A binder to this PqqD family protein from an unclassified Sphingomonas had to satisfy mixed chemistry: nonpolar and aromatic side chains on strands, backbone groups open to hydrogen bonding, and a helix bearing both acidic and basic residues.

Target sequence: MIDDHSIIRRRPDLITADVDGESIVLNSVTGTFYQLNASAARIWQLVESPQTLAAMVAHLTERFDVTAEQCRVDVLELIESLQGRGLVETA

Starting antibody Fv: VH: QVQLQQSGPELVRPGVSVKISCKGSGHNFTNYIFHWVRQSHVKSLEWIGVIIAGNGNTNYNQRFKGKATMTVDKSSSTAYLELARLTSEDSAIYYCSRSSTEEMFTLRYWGQGTTLTVSS VL: DIMLTQSPLSLPVSLGDQASISCRSSQGPPDKFGKTILEWYLQKPGQSPKLLIYKASKRASGVPDRFSGSGSGTDFILKISRVEAEDLGVYYCFQVQGDTATFGGGTKLEIK

Co-folded model of the target and the binder:
């Protein structure tokens, strides 16, 4: 279960590129390609270093017109999607 | 300047195997991602698969599993495609392609192609 | 499996005409966070394919601005605003999704 203190990190063995505000990810073990849209890429870029859910929400609410509650829902939804795709993990 | 030099044309009998080479140029071969594509008159362009030069890991189009084997040799900066149990349906031009380091999934650089003819 | 349907199969034009080539995919974006990876390639007779457009709309280096790509979801279009003789050949769309990739069947651009 992911909570505000969970540390989110990228899995190893990913090859990534950030171009024009979007992100492209290749899992070098599975050969799977994934191109993230701009909003998802912002969150993806935050986990270049390990981050807590709380830190990600704080960063995004400082920069975008969104409530902390809605931001948390959106970030958690993406993190769960990335985890299901084998792109991030929790510590 | 990126150049991909492929091995020459092959004329073979059914049932045998063939191995096509693609020699990369430039530095940092292990950072490259190679794709193989074939072109036949009947099915036009077909993506065969991808190999990551740094670790040799592969992912194949399902249609080519059991037919194609992709490998790399880091010491010679060369990617290989081996095709097994050839039939006349495998007659085609086979291309290697390398992705750009900034657009890892884009087939930006192409070899000249290797024509394979499987006699009937 | 991804199915890419191009239309038309053959597109006769006069030099200077505008041309439009369609590519329809059986699969849209992988989810609400992802994008369809779609590209356009031109193959001239006797040559290897050459990248024209990546990310649906970005021109590759050296590609003239008369080429433009557009579209999203499952429907994509390549436009040539003023066809020149050097533009003749077969155009292919290409989609990457998950762990697979597919070319369209091709559209031949030719002089009337």
């Amino acid at each position: 279960m992911i909570d505000d203190h969970s540390i989110i990190r990228r899995r190893p063995d990913l090859i990534t590129a950030d171009v024009d505000g979007e992100s492209i990810v290749l899992n070098s073990v599975t050969g799977t390609f994934y191109q993230l849209n701009a909003s998802a890429a912002r969150i993806w870029q935050l986990v270049e270093s390990p981050q807590t859910l709380a830190a990600m929400v704080a960063h995004l609410t400082e920069r975008f017109d969104v409530t902390a509650e809605q931001c948390r829902v959106d970030v958690l939804e993406l993190i769960e999607s990335l985890q299901g795709r084998g792109l991030v993990e929790t510590a | 300047q990126v150049q991909l030099q492929q091995s020459g044309p092959e004329l073979v009998r059914p049932g045998v195997s063939v191995k096509i080479s693609c020699k990369g140029s430039g530095h940092n071969f292990t950072n490259y991602i190679f794709h193989w594509v074939r072109q036949s008159h009947v099915k036009s362009l077909e993506w065969i698969g991808v190999i990551i030069a740094g670790n040799g890991n592969t992912n194949y189009n399902q249609r080519f599993k059991g037919k194609a084997t992709m490998t790399v040799d880091k010491s010679s900066s060369t990617a290989y495609l081996e095709l097994a149990r050839l039939t006349s349906e495998d007659s085609a031009i086979y291309y290697c392609s390398r992705s750009s380091t900034e657009e890892m999934f884009t087939l930006r650089y192409w070899g000249q192609g290797t024509t394979l003819t499987v006699s009937s | 499996d991804i199915m890419l349907t191009q239309s038309p199969l053959s597109l006769p034009v006069s030099l200077g005409d505008q041309a439009s080539i369609s590519c329809r995919s059986s699969q849209g974006p992988p989810d609400k966070f992802g994008k369809t990876i779609l590209e356009w390639y031109l193959q001239k007779p006797g040559q290897s394919p050459k990248l024209l457009i990546y990310k649906a709309s970005k021109r590759a280096s050296g590609v003239p601005d008369r080429f433009s790509g557009s579209g999203s979801g499952t429907d994509f279009i390549l436009k040539i605003s003023r066809v020149e003789a050097e533009d003749l050949g077969v155009y292919y769309c290409f989609q990457v999704q998950g762990d697979t990739a597919t070319f369209g069947g091709g559209t031949k651009l030719e002089i009337k």

Every structure and outcome here was computed, and none was measured. H: and L: mark the antibody's heavy and light chains, each numbered sequentially; unprefixed residues belong to the target. Each mutant was compared with its parent, the best design up to that point.

## Mutant 1: H:I33L

With H:I33L, predicted binding was stronger, and this mutant became the parent. Both isomers only grazed L26 from CDR-H1. H:N57 gained packing against S28, but the mutated residue's own contacts did not explain the improvement.

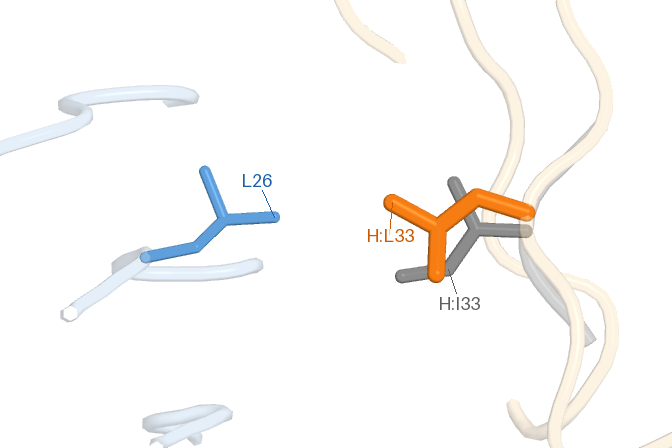
H:I33L near L26, with the old side chain gray, the new one orange and the target blue. The close-ups each come from a single predicted structure, whose polar contacts are dashed; some don't hold up in repeat predictions, and the text doesn't count them.

## Mutant 2: L:F33Y

The L:F33Y mutant was predicted to bind far worse. In CDR-L1, the phenylalanine had rested against A40, E77 and L78 while its backbone hydrogen-bonded to N37. The mutant could not be placed reliably, leaving the cost of the added hydroxyl unexplained.

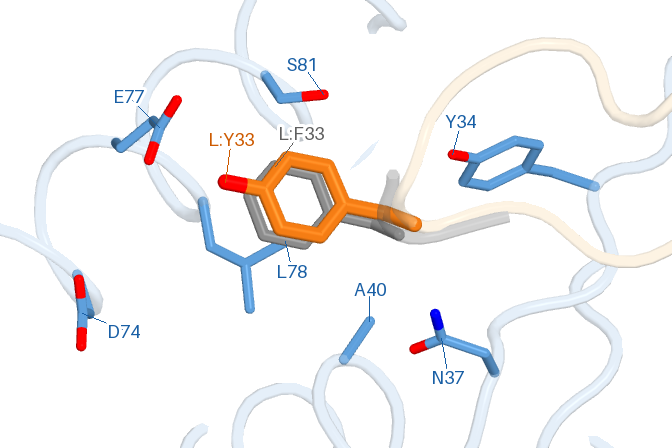
L:F33Y among N37, A40, E77 and L78.

## Mutant 3: L:D31E

Computed binding went down sharply with L:D31E. This CDR-L1 aspartate had packed against Y34, hydrogen-bonded to it and formed a salt bridge with R85. No dependable pose emerged, but since the charge was kept, the extra length probably fitted poorly.

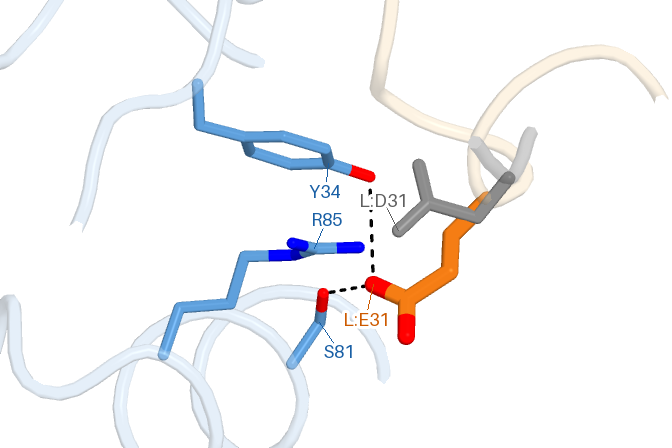
L:D31E beside Y34, S81 and R85.

## Mutant 4: L:K35D

Reversing a CDR-L1 charge with L:K35D made predicted binding much weaker. The lysine had formed a salt bridge with E22 and a backbone hydrogen bond with Q35. The mutant's placement was uncertain, though an aspartate would plausibly repel E22.

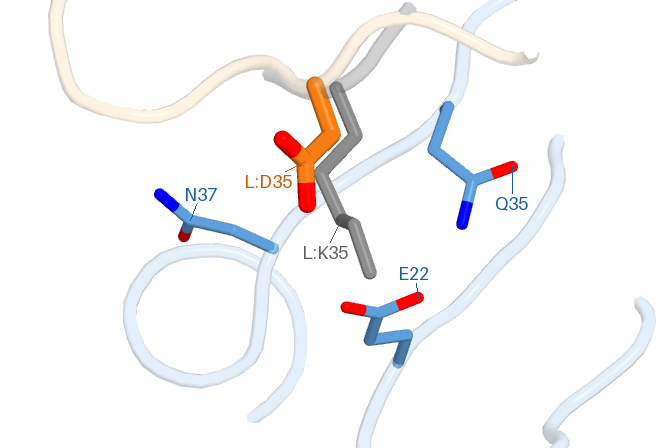
L:K35D with E22, Q35 and N37.

## Mutant 5: L:D99M

L:D99M, in CDR-L3, was predicted to bind much worse. Aspartate had scarcely reached G31, whereas methionine packed against G31 and T32. Meanwhile H:M104 gained V25 but lost T16 and F33, a shift that may have outweighed the added packing.

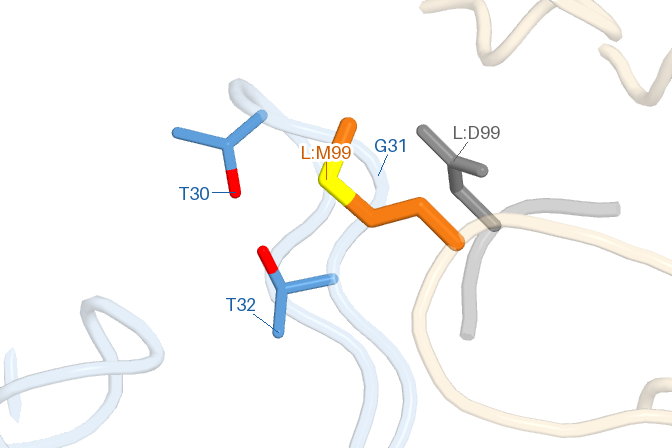
L:D99M near T30, G31 and T32.

## Mutant 6: L:F33E/L:G98D

Computed binding fell steeply with L:F33E/L:G98D. In the parent, L:F33 had contacted A40, E77 and L78, and L:G98 in CDR-L3 had paired with the backbone of F33. The mutant had no trustworthy pose, and either new carboxylate could have been responsible.

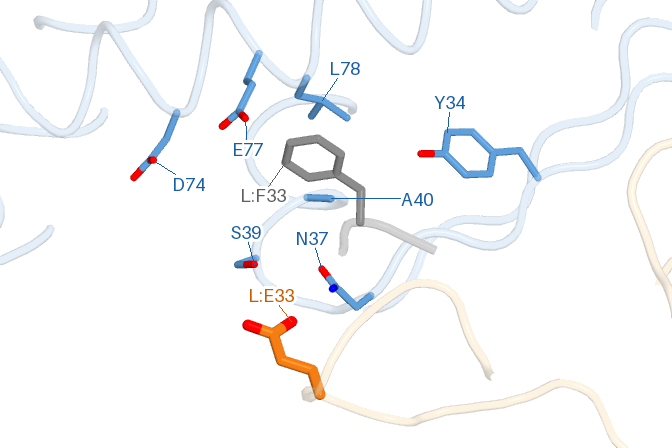
L:F33E near A40, E77 and L78, with the mutant laid onto the parent's pose.

## Mutant 7: H:E102L

Predicted binding was far weaker after H:E102L. The CDR-H3 glutamate had leaned on A17, and the leucine mutant could not be positioned with confidence. That modest contact did not account for so large a loss.

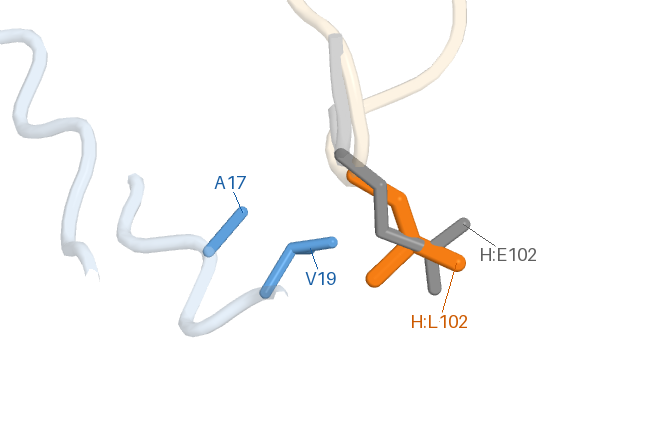
H:E102L beside A17 and V19.

## Mutant 8: L:G34F

Computed binding went up greatly with L:G34F, which was carried forward. The CDR-L1 glycine had only brushed Y34, Q35 and N37. Phenylalanine packed against Y34, L36, R85 and L87, apparently covering a largely nonpolar patch between strand and helix that glycine could not reach.

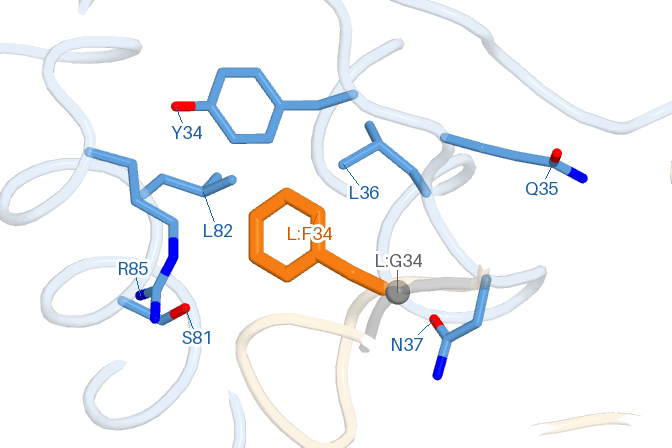
L:G34F among Y34, L36, L82 and R85.

## Mutant 9: L:F33K

L:F33K was predicted to bind worse. Lysine kept the backbone bond to N37 and the contact with L78, but traded E77 and S81 for A40. Its neighbours also suffered, which may explain the decline: L:K32 lost its salt bridge to E77, and L:F34 lost L87.

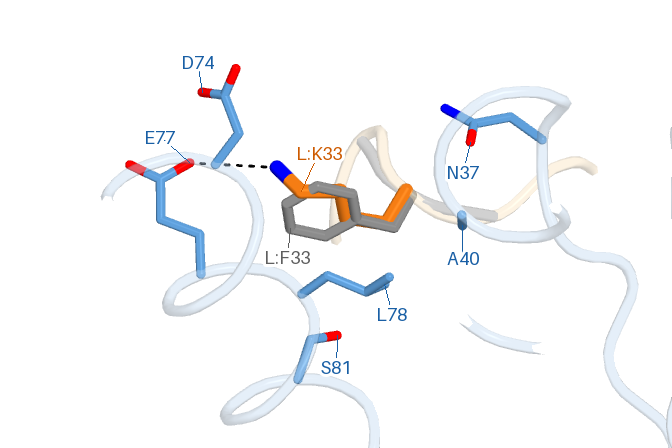
L:F33K with N37, A40, E77 and L78.

## Mutant 10: H:L33E/H:N59S

H:L33E/H:N59S left predicted binding about the same, so the parent stayed. Glutamate merely skimmed L26 and F33, where leucine had packed. In CDR-H2, serine still touched G31 but lost asparagine's hydrogen bond to its backbone. New H:F105 contacts with I15, A17 and I24 may have compensated.

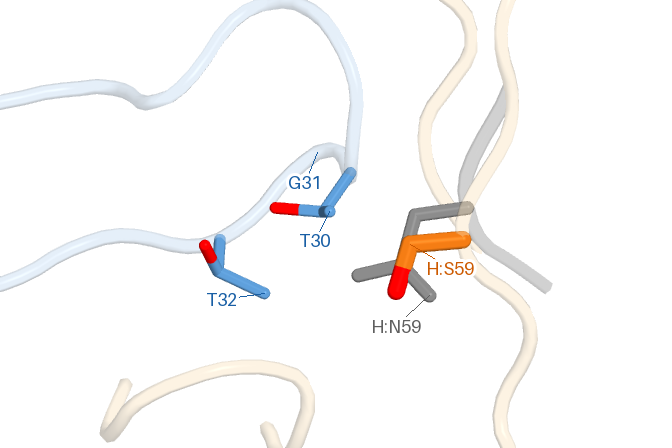
H:N59S near T30, G31 and T32.

## Mutant 11: L:F33Y/L:A101M

The L:F33Y/L:A101M mutant was predicted to bind better and became the parent. Tyrosine preserved the ring's packing against E77, L78 and S81 and added a hydrogen bond to E77. In CDR-L3, methionine reached F33, where alanine had made no lasting contact.

L:F33Y alone had fared badly in an earlier parent lacking L:F34. The new neighbour, the methionine or both could have made the difference, so neither mutation could be credited separately.

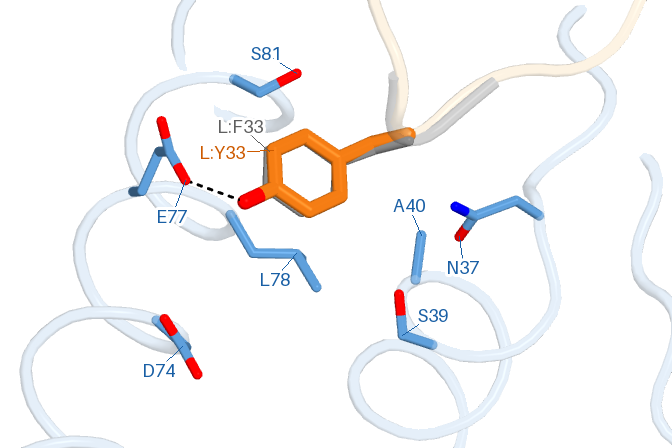
L:F33Y beside N37, E77, L78 and S81.

## Mutant 12: L:F34I/L:K35S

With L:F34I/L:K35S, computed binding dropped heavily. Isoleucine retained only R85, giving up the ring's contacts with Y34, L36, L82 and L87. Serine kept lysine's backbone bond to Q35 and hydrogen-bonded to E22, but lost N37. The missing ring was a likely cause, although the two effects were not separated.

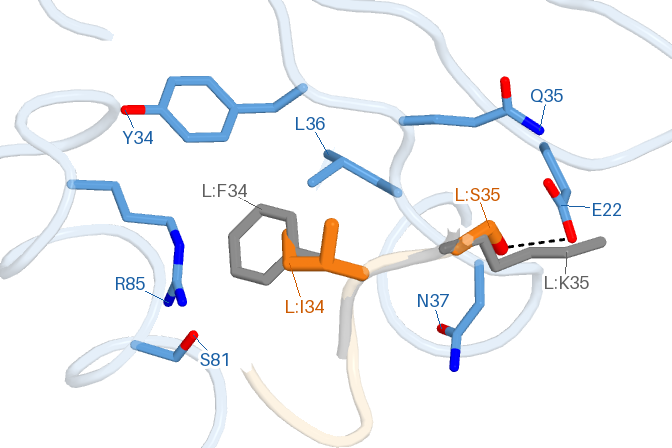
L:F34I/L:K35S with E22, Y34, Q35, L36 and R85.

## Mutant 13: L:F34Q

L:F34Q made predicted binding far weaker. Glutamine made only glancing contacts with Y34, L36 and R85, and no longer reached L82 or L87. A flexible, polar amide seemed a poor substitute for a broad ring on this patch.

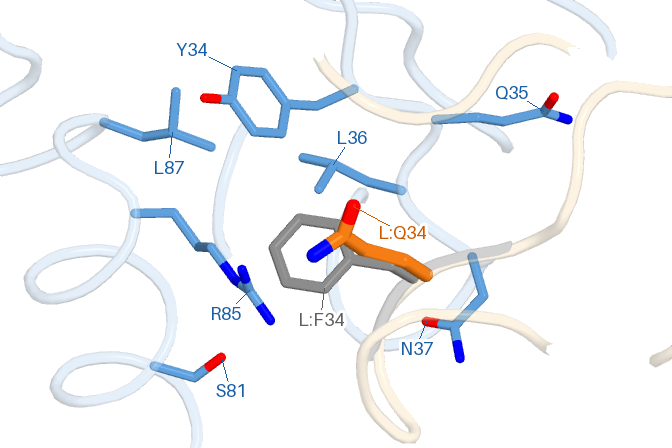
L:F34Q among Y34, L36, R85 and L87.

## Mutant 14: H:T101P/L:F34Y

Computed binding was essentially unchanged by H:T101P/L:F34Y, and the parent was kept. Proline in CDR-H3 added I15 to threonine's contact with A17. Tyrosine held Y34, L36 and R85, exchanging L82 and L87 for hydrogen bonds to S81. This second aromatic side chain appeared acceptable, at least alongside the proline.

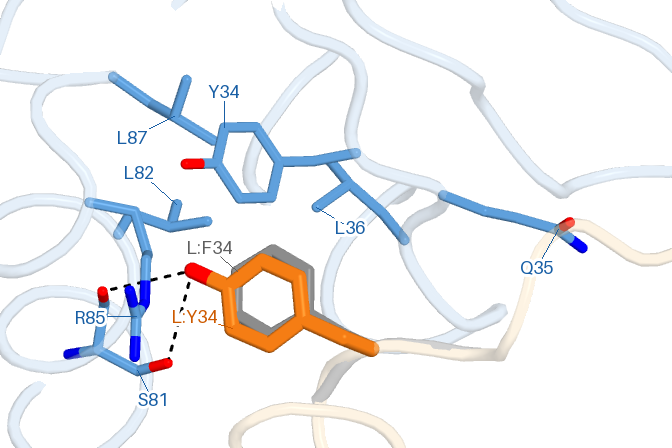
L:F34Y near Y34, L36, S81 and R85.

## Mutant 15: L:I37S

Predicted binding was weaker with L:I37S. The CDR-L1 isoleucine had lain across F33, Y34 and Q35, whereas serine offered only a hydrogen bond to Q35. That bond probably could not repay the lost nonpolar cover.

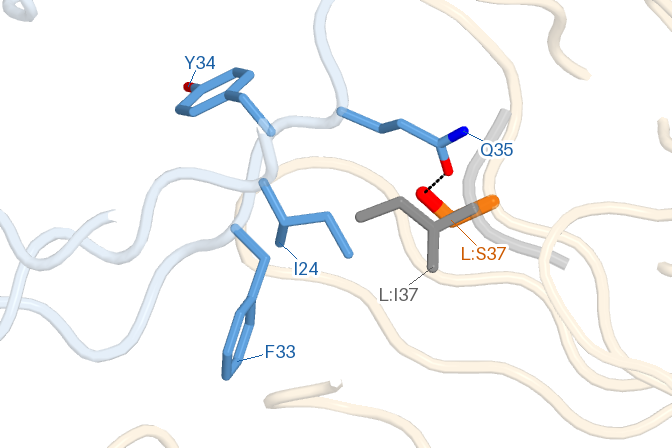
L:I37S beside I24, F33, Y34 and Q35.

## What the predictions favored

The best design was mutant 11, carrying H:I33L/L:F33Y/L:G34F/L:A101M. It was predicted to bind far better than the start, with a confidently modelled interface.

Final sequence: VH: QVQLQQSGPELVRPGVSVKISCKGSGHNFTNYLFHWVRQSHVKSLEWIGVIIAGNGNTNYNQRFKGKATMTVDKSSSTAYLELARLTSEDSAIYYCSRSSTEEMFTLRYWGQGTTLTVSS VL: DIMLTQSPLSLPVSLGDQASISCRSSQGPPDKYFKTILEWYLQKPGQSPKLLIYKASKRASGVPDRFSGSGSGTDFILKISRVEAEDLGVYYCFQVQGDTMTFGGGTKLEIK

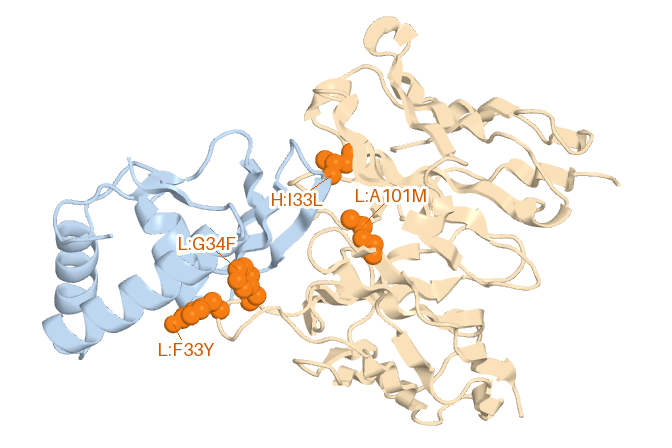
The final complex, with the target pale blue, the binder pale orange and side chains differing from the start as orange spheres.

The predictions favored a CDR-L1 that combined backbone pairing with aromatic packing. L:Y33 and L:K35 bonded to the backbones of N37 and Q35, while the clearest gain came from a ring at L:34 against Y34, L36 and the adjacent helix. The preferred loop also had an aromatic residue at L:33, with tyrosine succeeding only alongside L:F34 and L:M101, plus a short acid at L:31, lysine at L:35 and a nonpolar side chain at L:37.

Around this loop, H:L33, H:M104, H:F105, L:V96 and L:M101 covered the nonpolar strand surface that included I24, L26 and F33. L:G98 paired with the F33 backbone, and L:K32 and L:K55 met the charges of E77 and E22.

The predictions disfavored losing the ring at L:34, placing charge at L:33 or an acid at L:35, lengthening L:D31, and shrinking L:I37 to serine. Nor did they reward hydrophobicity everywhere: both L:D99 and H:E102 were better left acidic than given the nonpolar replacements tried.